# Side-chain replacements in a minibinder against cytidine deaminase

The target, a cytidine deaminase from Actinomycetes, had this sequence: MKVHMLDPTVSPSELPRAEKRLLERAREIASRALNPVSRFHVGAAVQAANGDCYTGTFFESSSFPLGVCAEAAALAAAVTAGVRDFDMIAVVGGDPQSTGPGRPVTPCGGCRQRIFDVTGGPQRNVTVLCADLTLSQIYRMDICTLLPLPFSAADLPISPA

The starting design, a helical minibinder of 63 residues, had this one: SSEELEDYYNKVFFTAKSLLRKRGPKVKGAEEIASLLKQAAYTEDDEEAARLAAQIERLLKQQ

Folding the sequences together gives this model.
């Protein structure tokens, strides 16, 4: 088995201060998740290019496809506030009952597509930070690495305008 | 306050980063600004971050 990409794992001390701060913002909002089924806490924070930060958290639906990812909520908040230029996004999650480090939570495929579309990929290749609730297990990647073959408007089952 | 200082220097850093990305070589002093941003990225001291931000701001005003 060949490795398709570099290991995204970084230690907290390797991160610039702005990236650590964004992870902290995502962790802070994660406990507000509405998650009676999974009990997971997931939060996201979006860094606008002007320095403003927007957060969002996850909720579940009994019809699981109708749930809203934390990333989607954070992006929606930013877009609603008028943000059109994005620098990076952080996602933090895990089991709040766990007392030790967990695996970093990564965006699901749907949210990778949402990040790509909203942030202007591939022209804007924003940094994506993923971490566990302890912020000790961190992946640092970019959206084009997370979604190298994105769905595009040309793939929609409608006629081009 | 500490939060107000952090808000100040973060706004300067992100604005400068955005300007360098959008305008590139048209930014006067681009290499010096980029060097200051690199230093600022790993500075843990709020006062040093603010001093770096002030230097960047002065360079941006020379546009």
């Amino acid at each position: 088995m060949k490795v398709h990409m570099l290991d995204p794992t970084v230690s907290p001390s390797e991160l610039p201060r702005a990236e650590k701060r964004l992870l902290e913002r995502a962790r802070e909002i994660a406990s507000r998740a509405l998650n009676p089924v999974s009990r997971f806490h997931v939060g996201a924070a979006v860094q606008a290019a002007n320095g403003d930060c927007y957060t969002g958290t996850f909720f579940e639906s009994s019809s699981f496809p109708l749930g809203v990812c934390a990333e989607a909520a954070a992006l929606a908040a930013a877009v609603t506030a008028g943000v059109r230029d994005f620098d990076m996004i952080a996602v933090v999650g895990g089991d709040p009952q766990s007392t030790g480090p967990g695996r970093p939570v990564t965006p699901c495929g749907g949210c990778r597509q949402r990040i790509f579309d909203v942030t202007g990929g591939p022209q804007r290749n924003v940094t994506v930070l993923c971490a566990d609730l302890t912020l000790s297990q961190i992946y640092r990647m970019d959206i084009c690495t997370l979604l190298p073959l994105p769905f595009s408007a040309a793939d929609l089952p409608i006629s081009p305008a | 306050s500490s939060e107000e200082l952090e808000d100040y220097y973060n706004k300067v850093f992100f604005t400068a980063k955005s300007l360098l990305r959008k305008r590139g070589p048209k930014v006067k002093g681009a290499e010096e600004i980029a060097s200051l941003l690199k230093q600022a990225a790993y500075t843990e001291d709020d006062e040093e971050a603010a001093r770096l931000a002030a230097q960047i701001e002065r360079l941006l005003k020379q546009q």

The target site combined a helical stretch around Arg17 and Arg21, a small surface formed by Ala18, Gln47, Gly51 and Met88, and the acidic side chains of Asp52, Asp85 and Asp87. The binder's first helix ran across this site, while the end of its second helix and the following loop lay beside target Leu15, Pro16 and Arg17.

Every structure and every effect on binding described here came from computation, not from experiment. Each mutant was built from the best design so far and compared with it. Replacements always refer to the binder.

## Helix 1 and the residues facing target Arg17

The first mutant, carrying p.Phe14Leu and p.Thr15Gln, scored far below the starting design. Binder Phe14, in helix 1, had rested against target Ala18, Gln47, Gly51, Asp87 and Met88, whereas its neighbour Thr15 only grazed target Ala49. The mutant could not be placed reliably on the target. Leucine is hydrophobic but lacks a broad, flat ring, which suggested a poorer fit, although either replacement could have been responsible.

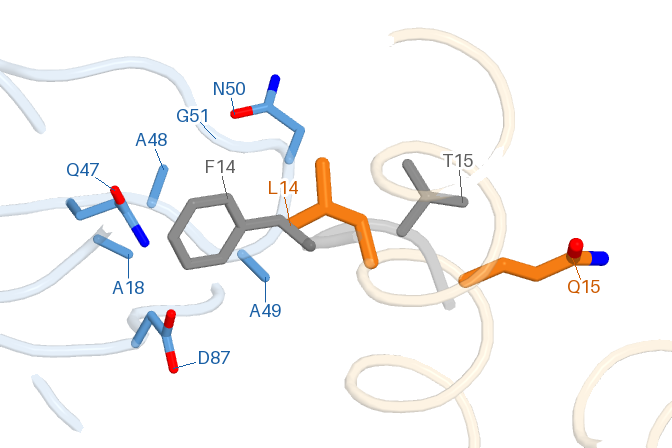
The p.Phe14Leu and p.Thr15Gln replacements near target Ala18, Gln47, Ala49, Gly51 and Asp87, with old side chains in gray, new ones in orange and target residues in blue. Each close-up shows one of several predicted models, with close polar atoms joined by dashes; the text counts only contacts that most of the models share.

Combining p.Phe14Asp with p.Tyr42Trp gave a large predicted loss, and the binding position became uncertain. Aspartate put a short, negative side chain where the ring had met target Asp87, inviting repulsion. Binder Tyr42, at the end of helix 2, had lain against target Leu15 and Pro16, where tryptophan may have been too bulky.

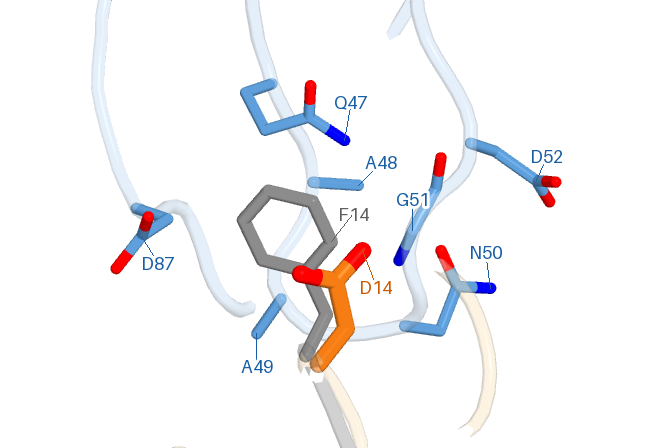
The p.Phe14Asp replacement, laid onto the earlier design's pose, near target Gln47, Gly51, Asp52 and Asp87.

With p.Thr15Asp and p.Asp46Ser, the design again scored far below the start. Binder Asp46, in helix 3, had formed a salt bridge with target Arg17, which uncharged serine could not reproduce. The other replacement added a charge at the light contact with target Ala49. No dependable model of the complex emerged to distinguish these effects.

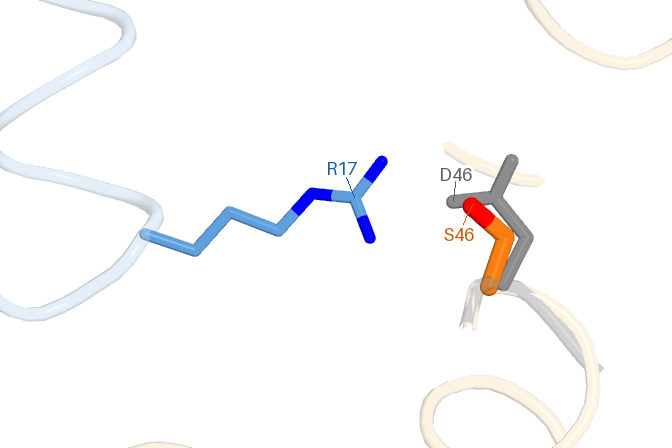
The p.Asp46Ser replacement, laid onto the earlier design's pose, beside target Arg17.

The pair p.Tyr42Ile and p.Asp45Ala brought a large predicted loss and left the docking unresolved. Branched isoleucine may have covered target Leu15 and Pro16 less well than the tyrosine ring had. Binder Asp45 had no persistent contact with the target, but a loop aspartate can help organize the start of a helix, so its removal could also have mattered.

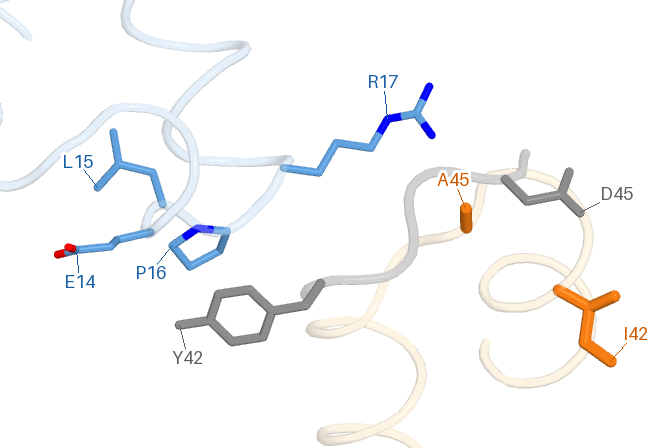
The p.Tyr42Ile and p.Asp45Ala replacements, laid onto the earlier design's pose, near target Glu14, Leu15, Pro16 and Arg17.

A mutant with p.Glu44Ala and p.Asp46Thr also fell far below the start. In the binder's loop, Glu44 had brushed target Arg17 and Lys20, while Asp46 had paired with Arg17. Taking away both negative charges plausibly left this basic patch without partners, though the predicted complex was too uncertain to show it.

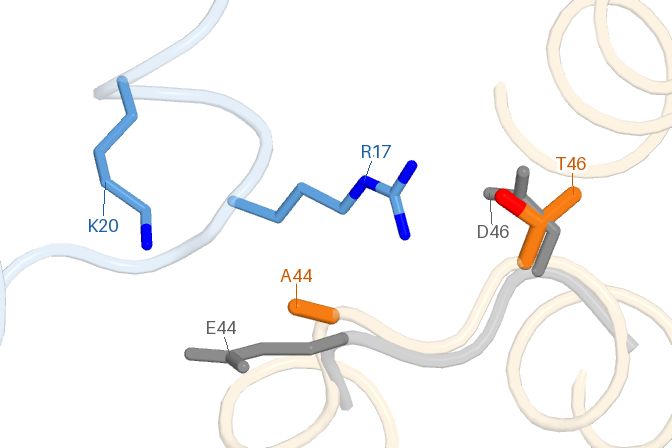
The p.Glu44Ala and p.Asp46Thr replacements, laid onto the earlier design's pose, beside target Arg17 and Lys20.

For p.Phe14Gln with p.Asp45Gly, the predicted loss was large, and no trustworthy binding position was found. Glutamine offered a flexible, polar side chain to the surface around target Gly51 and Met88 that the ring had covered. Glycine may meanwhile have loosened the binder's loop.

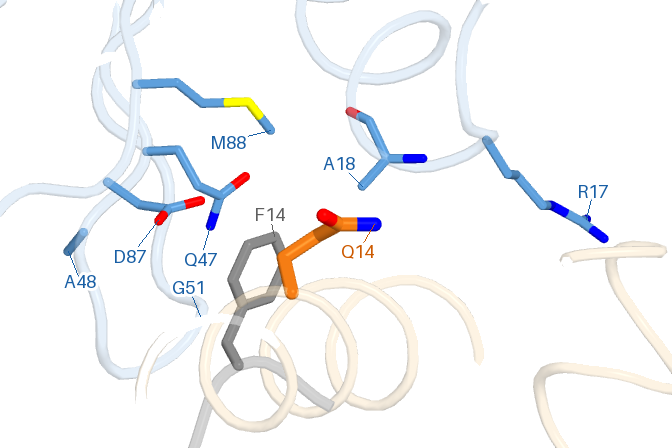
The p.Phe14Gln replacement, laid onto the earlier design's pose, near target Ala18, Gln47, Gly51, Asp87 and Met88.

The mutant bearing p.Glu6Asp and p.Phe14Leu scored below the start. Binder Glu6, early in helix 1, had leaned against target Arg21 and formed a salt bridge with it. Aspartate kept the charge but shortened the reach, and leucine again removed the ring. With the placement in doubt, the contacts could not explain why this loss was smaller than that of the earlier leucine mutant.

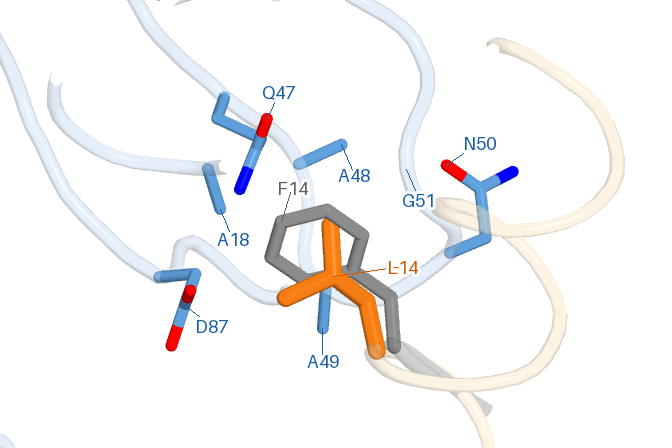
The p.Phe14Leu replacement near target Ala18, Gln47, Gly51 and Asp87.

Pairing p.Glu6Asp with p.Phe14Ala produced a large predicted loss, again without a reliable bound arrangement. Alanine's methyl group could fill little of the space left by the ring. The steeper fall than with leucine was consistent with a need for bulk at binder position 14. The starting design remained the best design so far.

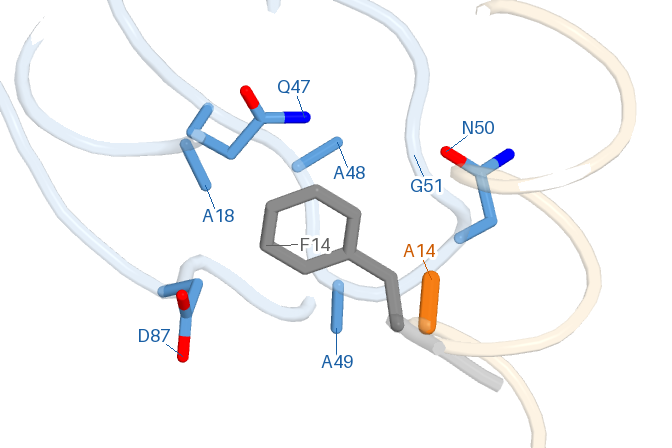
The p.Phe14Ala replacement, laid onto the earlier design's pose, near target Ala18, Gln47, Gly51 and Asp87.

## Along helix 1, the loop and helix 3

Together, p.Asn10Ala and p.Val12Ile gave a predicted gain, and this mutant became the best design so far. Binder Asn10 had lightly touched target Arg21, and alanine did the same while also grazing Gly51. Neither valine nor isoleucine at position 12 kept contact with the target. Elsewhere, binder Glu6 gained a salt bridge with target Arg17, binder Asp7 gained one with target Arg25, and binder Lys11 settled against target Gly51. Both new residues favor helices more than those they replaced, so a steadier helix 1 was a possible explanation, but neither could be credited alone.

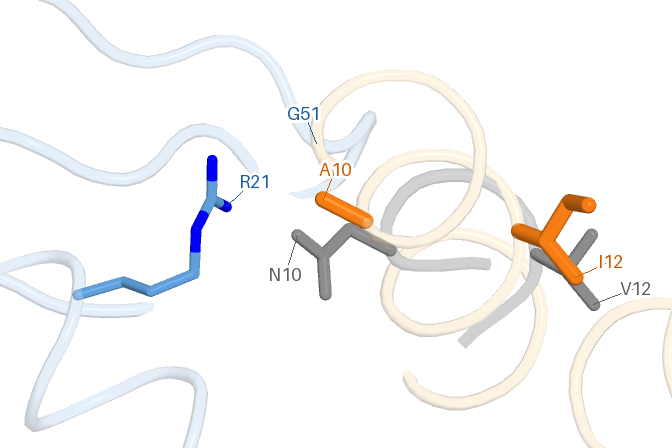
The p.Asn10Ala and p.Val12Ile replacements, with target Arg21 and Gly51.

On that background, p.Glu44Asp left the score essentially unchanged and was not carried forward. Binder Glu44 had by then formed a salt bridge with target Lys20, whereas the shorter aspartate only skimmed Lys20 and Arg17. That particular bridge therefore seemed dispensable, at least while a negative charge stayed nearby.

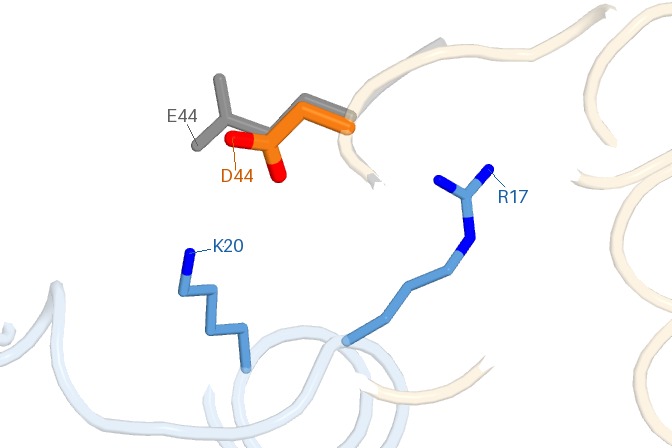
The p.Glu44Asp replacement beside target Arg17 and Lys20.

Made alone, p.Phe14Leu scored far below the best design so far. The ring's packing against target Ala18, Gln47, Gly51, Asp87 and Met88 gave way to a complex that could not be modelled with confidence. This mutant isolated the position and showed that a hydrophobic side chain was not sufficient. Glycine has no side chain, so the surface at target Gly51 probably suited a flat ring lying close to the backbone.

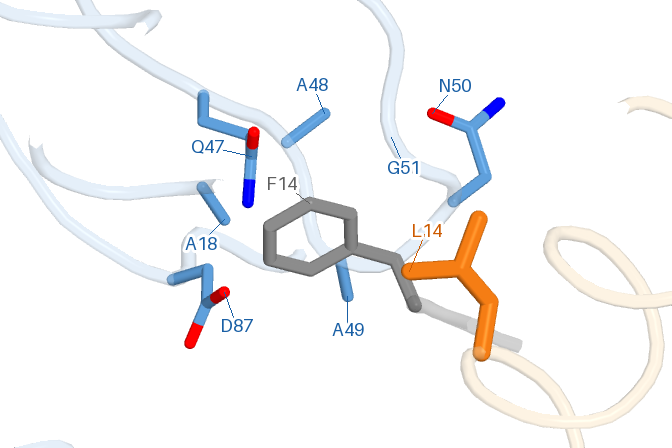
The p.Phe14Leu replacement on its own, near target Ala18, Gln47, Gly51 and Asp87.

A large predicted gain followed p.Ala53Ile, which joined the replacements at positions 10 and 12 in the best design so far. Binder position 53, in helix 3, had no lasting contact with the target before or after. Yet binder Tyr9 now lay against target Arg17, and binder Glu44 gained a backbone hydrogen bond with the same arginine, while a salt bridge between binder Asp7 and target Arg21 disappeared. The larger hydrophobic side chain may have improved packing between the binder's helices and so positioned the residues around Arg17, an indirect effect that the contacts could only suggest.

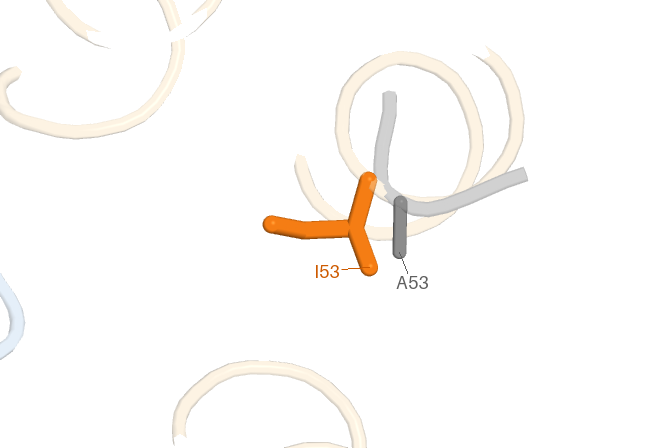
The p.Ala53Ile replacement, with no target residue close enough to be drawn.

## The target's Asp85 loop and the end of helix 2

The single replacement p.Arg21Asp scored below the best design so far. Binder Arg21, late in helix 1, had formed a salt bridge with target Asp85 and lain against target Arg124 despite their like charges. Aspartate held on to neither, and a new contact between binder Phe14 and target Ala49 did not make up the difference. The long, positive side chain was apparently worth more than any relief from repulsion by Arg124.

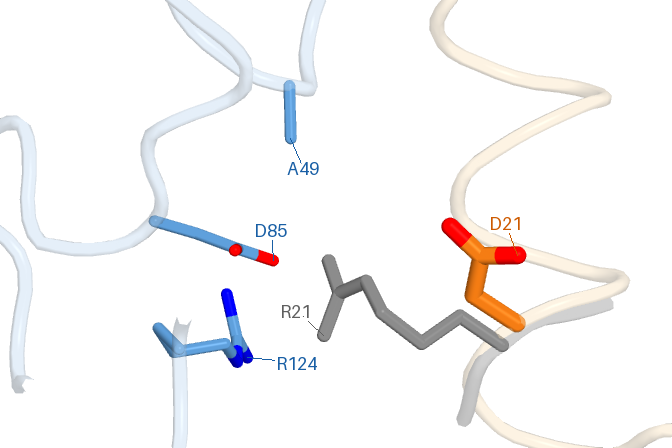
The p.Arg21Asp replacement near target Ala49, Asp85 and Arg124.

Introducing p.Lys22Gly and p.Tyr42Leu caused a large predicted loss. Binder Lys22 had also paired with target Asp85, and Tyr42 had rested on target Pro16, but neither new residue stayed in touch with the target. The backbone hydrogen bond between binder Glu44 and target Arg17 vanished too, although binder Asp7 regained its bridge to target Arg21. Separate parts of the interface had suffered at once, so the loss could not be assigned to one.

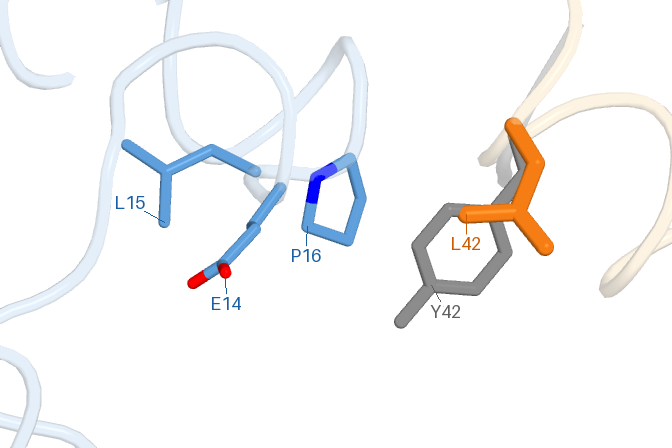
The p.Tyr42Leu replacement near target Glu14, Leu15 and Pro16.

The mutant with p.Ala41Tyr and p.Tyr42Ala, which moved the aromatic ring one position along helix 2, scored far below the best design so far. Binder Ala41 had made a backbone-to-backbone hydrogen bond with target Arg17. Tyr41 instead pressed against target Pro16, Ala18 and Glu19 and hydrogen-bonded to Glu19, while Ala42 lost touch with Pro16. Binder Tyr9 also left Arg17, and the bridge from binder Asp7 to target Arg21 returned. The new contacts seemed a poor exchange for the close fit around Arg17.

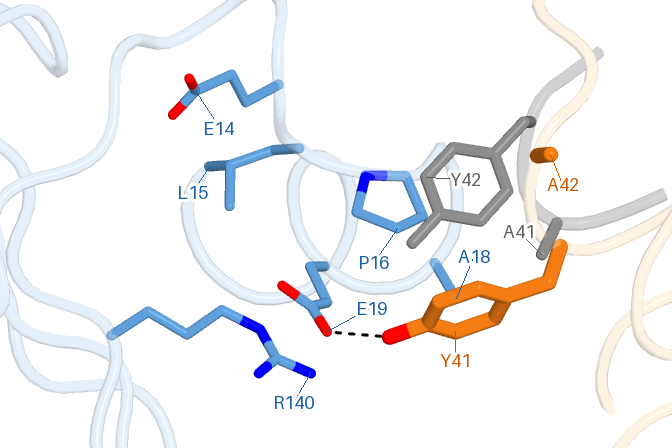
The p.Ala41Tyr and p.Tyr42Ala replacements near target Leu15, Pro16, Ala18 and Glu19.

With p.Arg21Gln and p.Ala40Trp came another large predicted loss. Glutamine hydrogen-bonded to target Arg124 but gave up the salt bridge with Asp85. In helix 2, tryptophan lay against target Arg17, which alanine had only brushed. That arginine lost both its packing with binder Tyr9 and its backbone hydrogen bond with binder Glu44, while binder Asp7 again paired with target Arg21. Crowding by tryptophan and the missing charge could each have contributed.

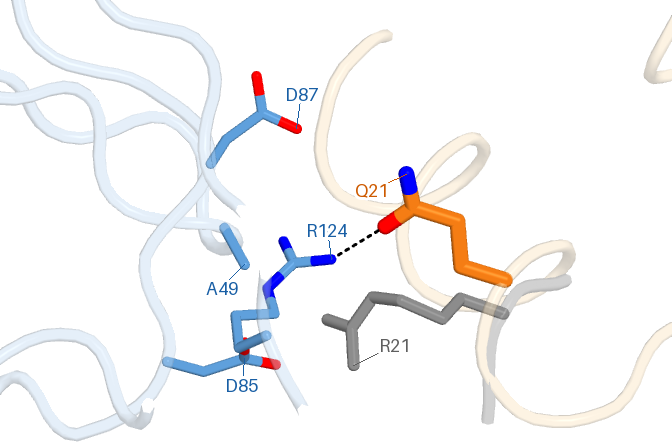
The p.Arg21Gln replacement near target Asp85, Asp87 and Arg124.

The combination of p.Thr15Ile and p.Thr43Glu scored below the best design so far. Binder Ile15 made firmer contact with target Asn50 than threonine had, and loop position 43 kept its backbone hydrogen bond with target Arg17. Binder Ala49 came to rest against Arg17, and binder Asp7 bridged to target Arg21. However, Arg17 lost its interactions with binder Glu6 and Tyr9 and its backbone hydrogen bond with Glu44. That rearrangement may have outweighed the added packing, though it was unclear which replacement caused it.

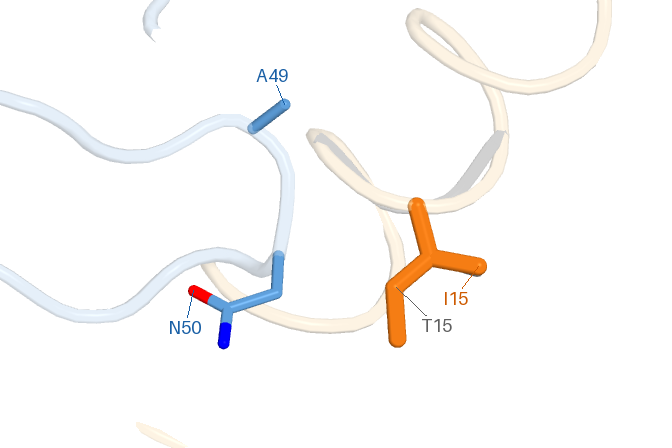
The p.Thr15Ile replacement beside target Ala49 and Asn50.

## The interface as a whole

The best design overall carried p.Asn10Ala, p.Val12Ile and p.Ala53Ile. It scored far above the start, and its interface was predicted with confidence.

Its sequence was: SSEELEDYYAKIFFTAKSLLRKRGPKVKGAEEIASLLKQAAYTEDDEEAARLIAQIERLLKQQ

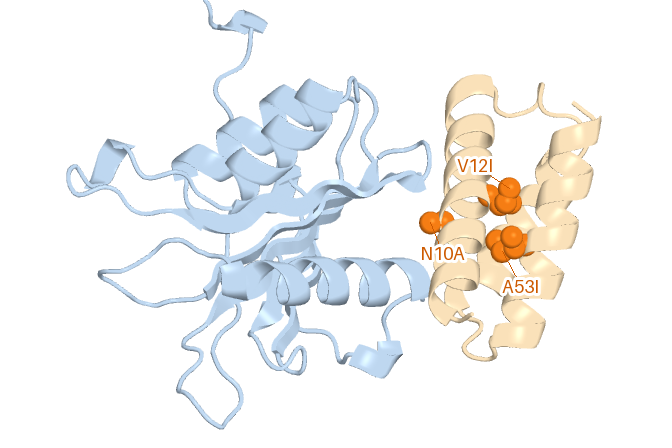
The whole final complex, with the target in pale blue, the binder in pale orange and the side chains that differ from the start as orange spheres.

The predictions favored phenylalanine at binder position 14, covering the target surface around Ala18, Gly51 and Met88. Leucine failed to substitute even on its own, and every mutant with a smaller or polar residue there scored lower. They also favored a long, positive side chain at binder position 21, facing target Asp85. Binder Lys11, Lys17 and Lys22 supplied further salt bridges to target Asp52, Asp87 and Asp85, respectively, though none was tested alone.

Target Arg17 was the other focus. The best design surrounded it with acidic Glu6 and Asp46, the ring of Tyr9, and backbone hydrogen bonds involving positions 41, 43 and 44, while binder Tyr42 covered the adjacent target Pro16. Position 44 accepted either acidic residue. Mutants that removed the charge at 46, replaced Tyr42 or put large rings at 40 or 41 all scored far lower, making these changes to avoid, although each came with a second replacement.

The predicted gains came from positions with little or no target contact: alanine at 10 together with isoleucine at 12, and isoleucine at 53. For this target, the predictions favored keeping the aromatic and charged contacts intact and adjusting the helices behind them over adding bulk at the interface.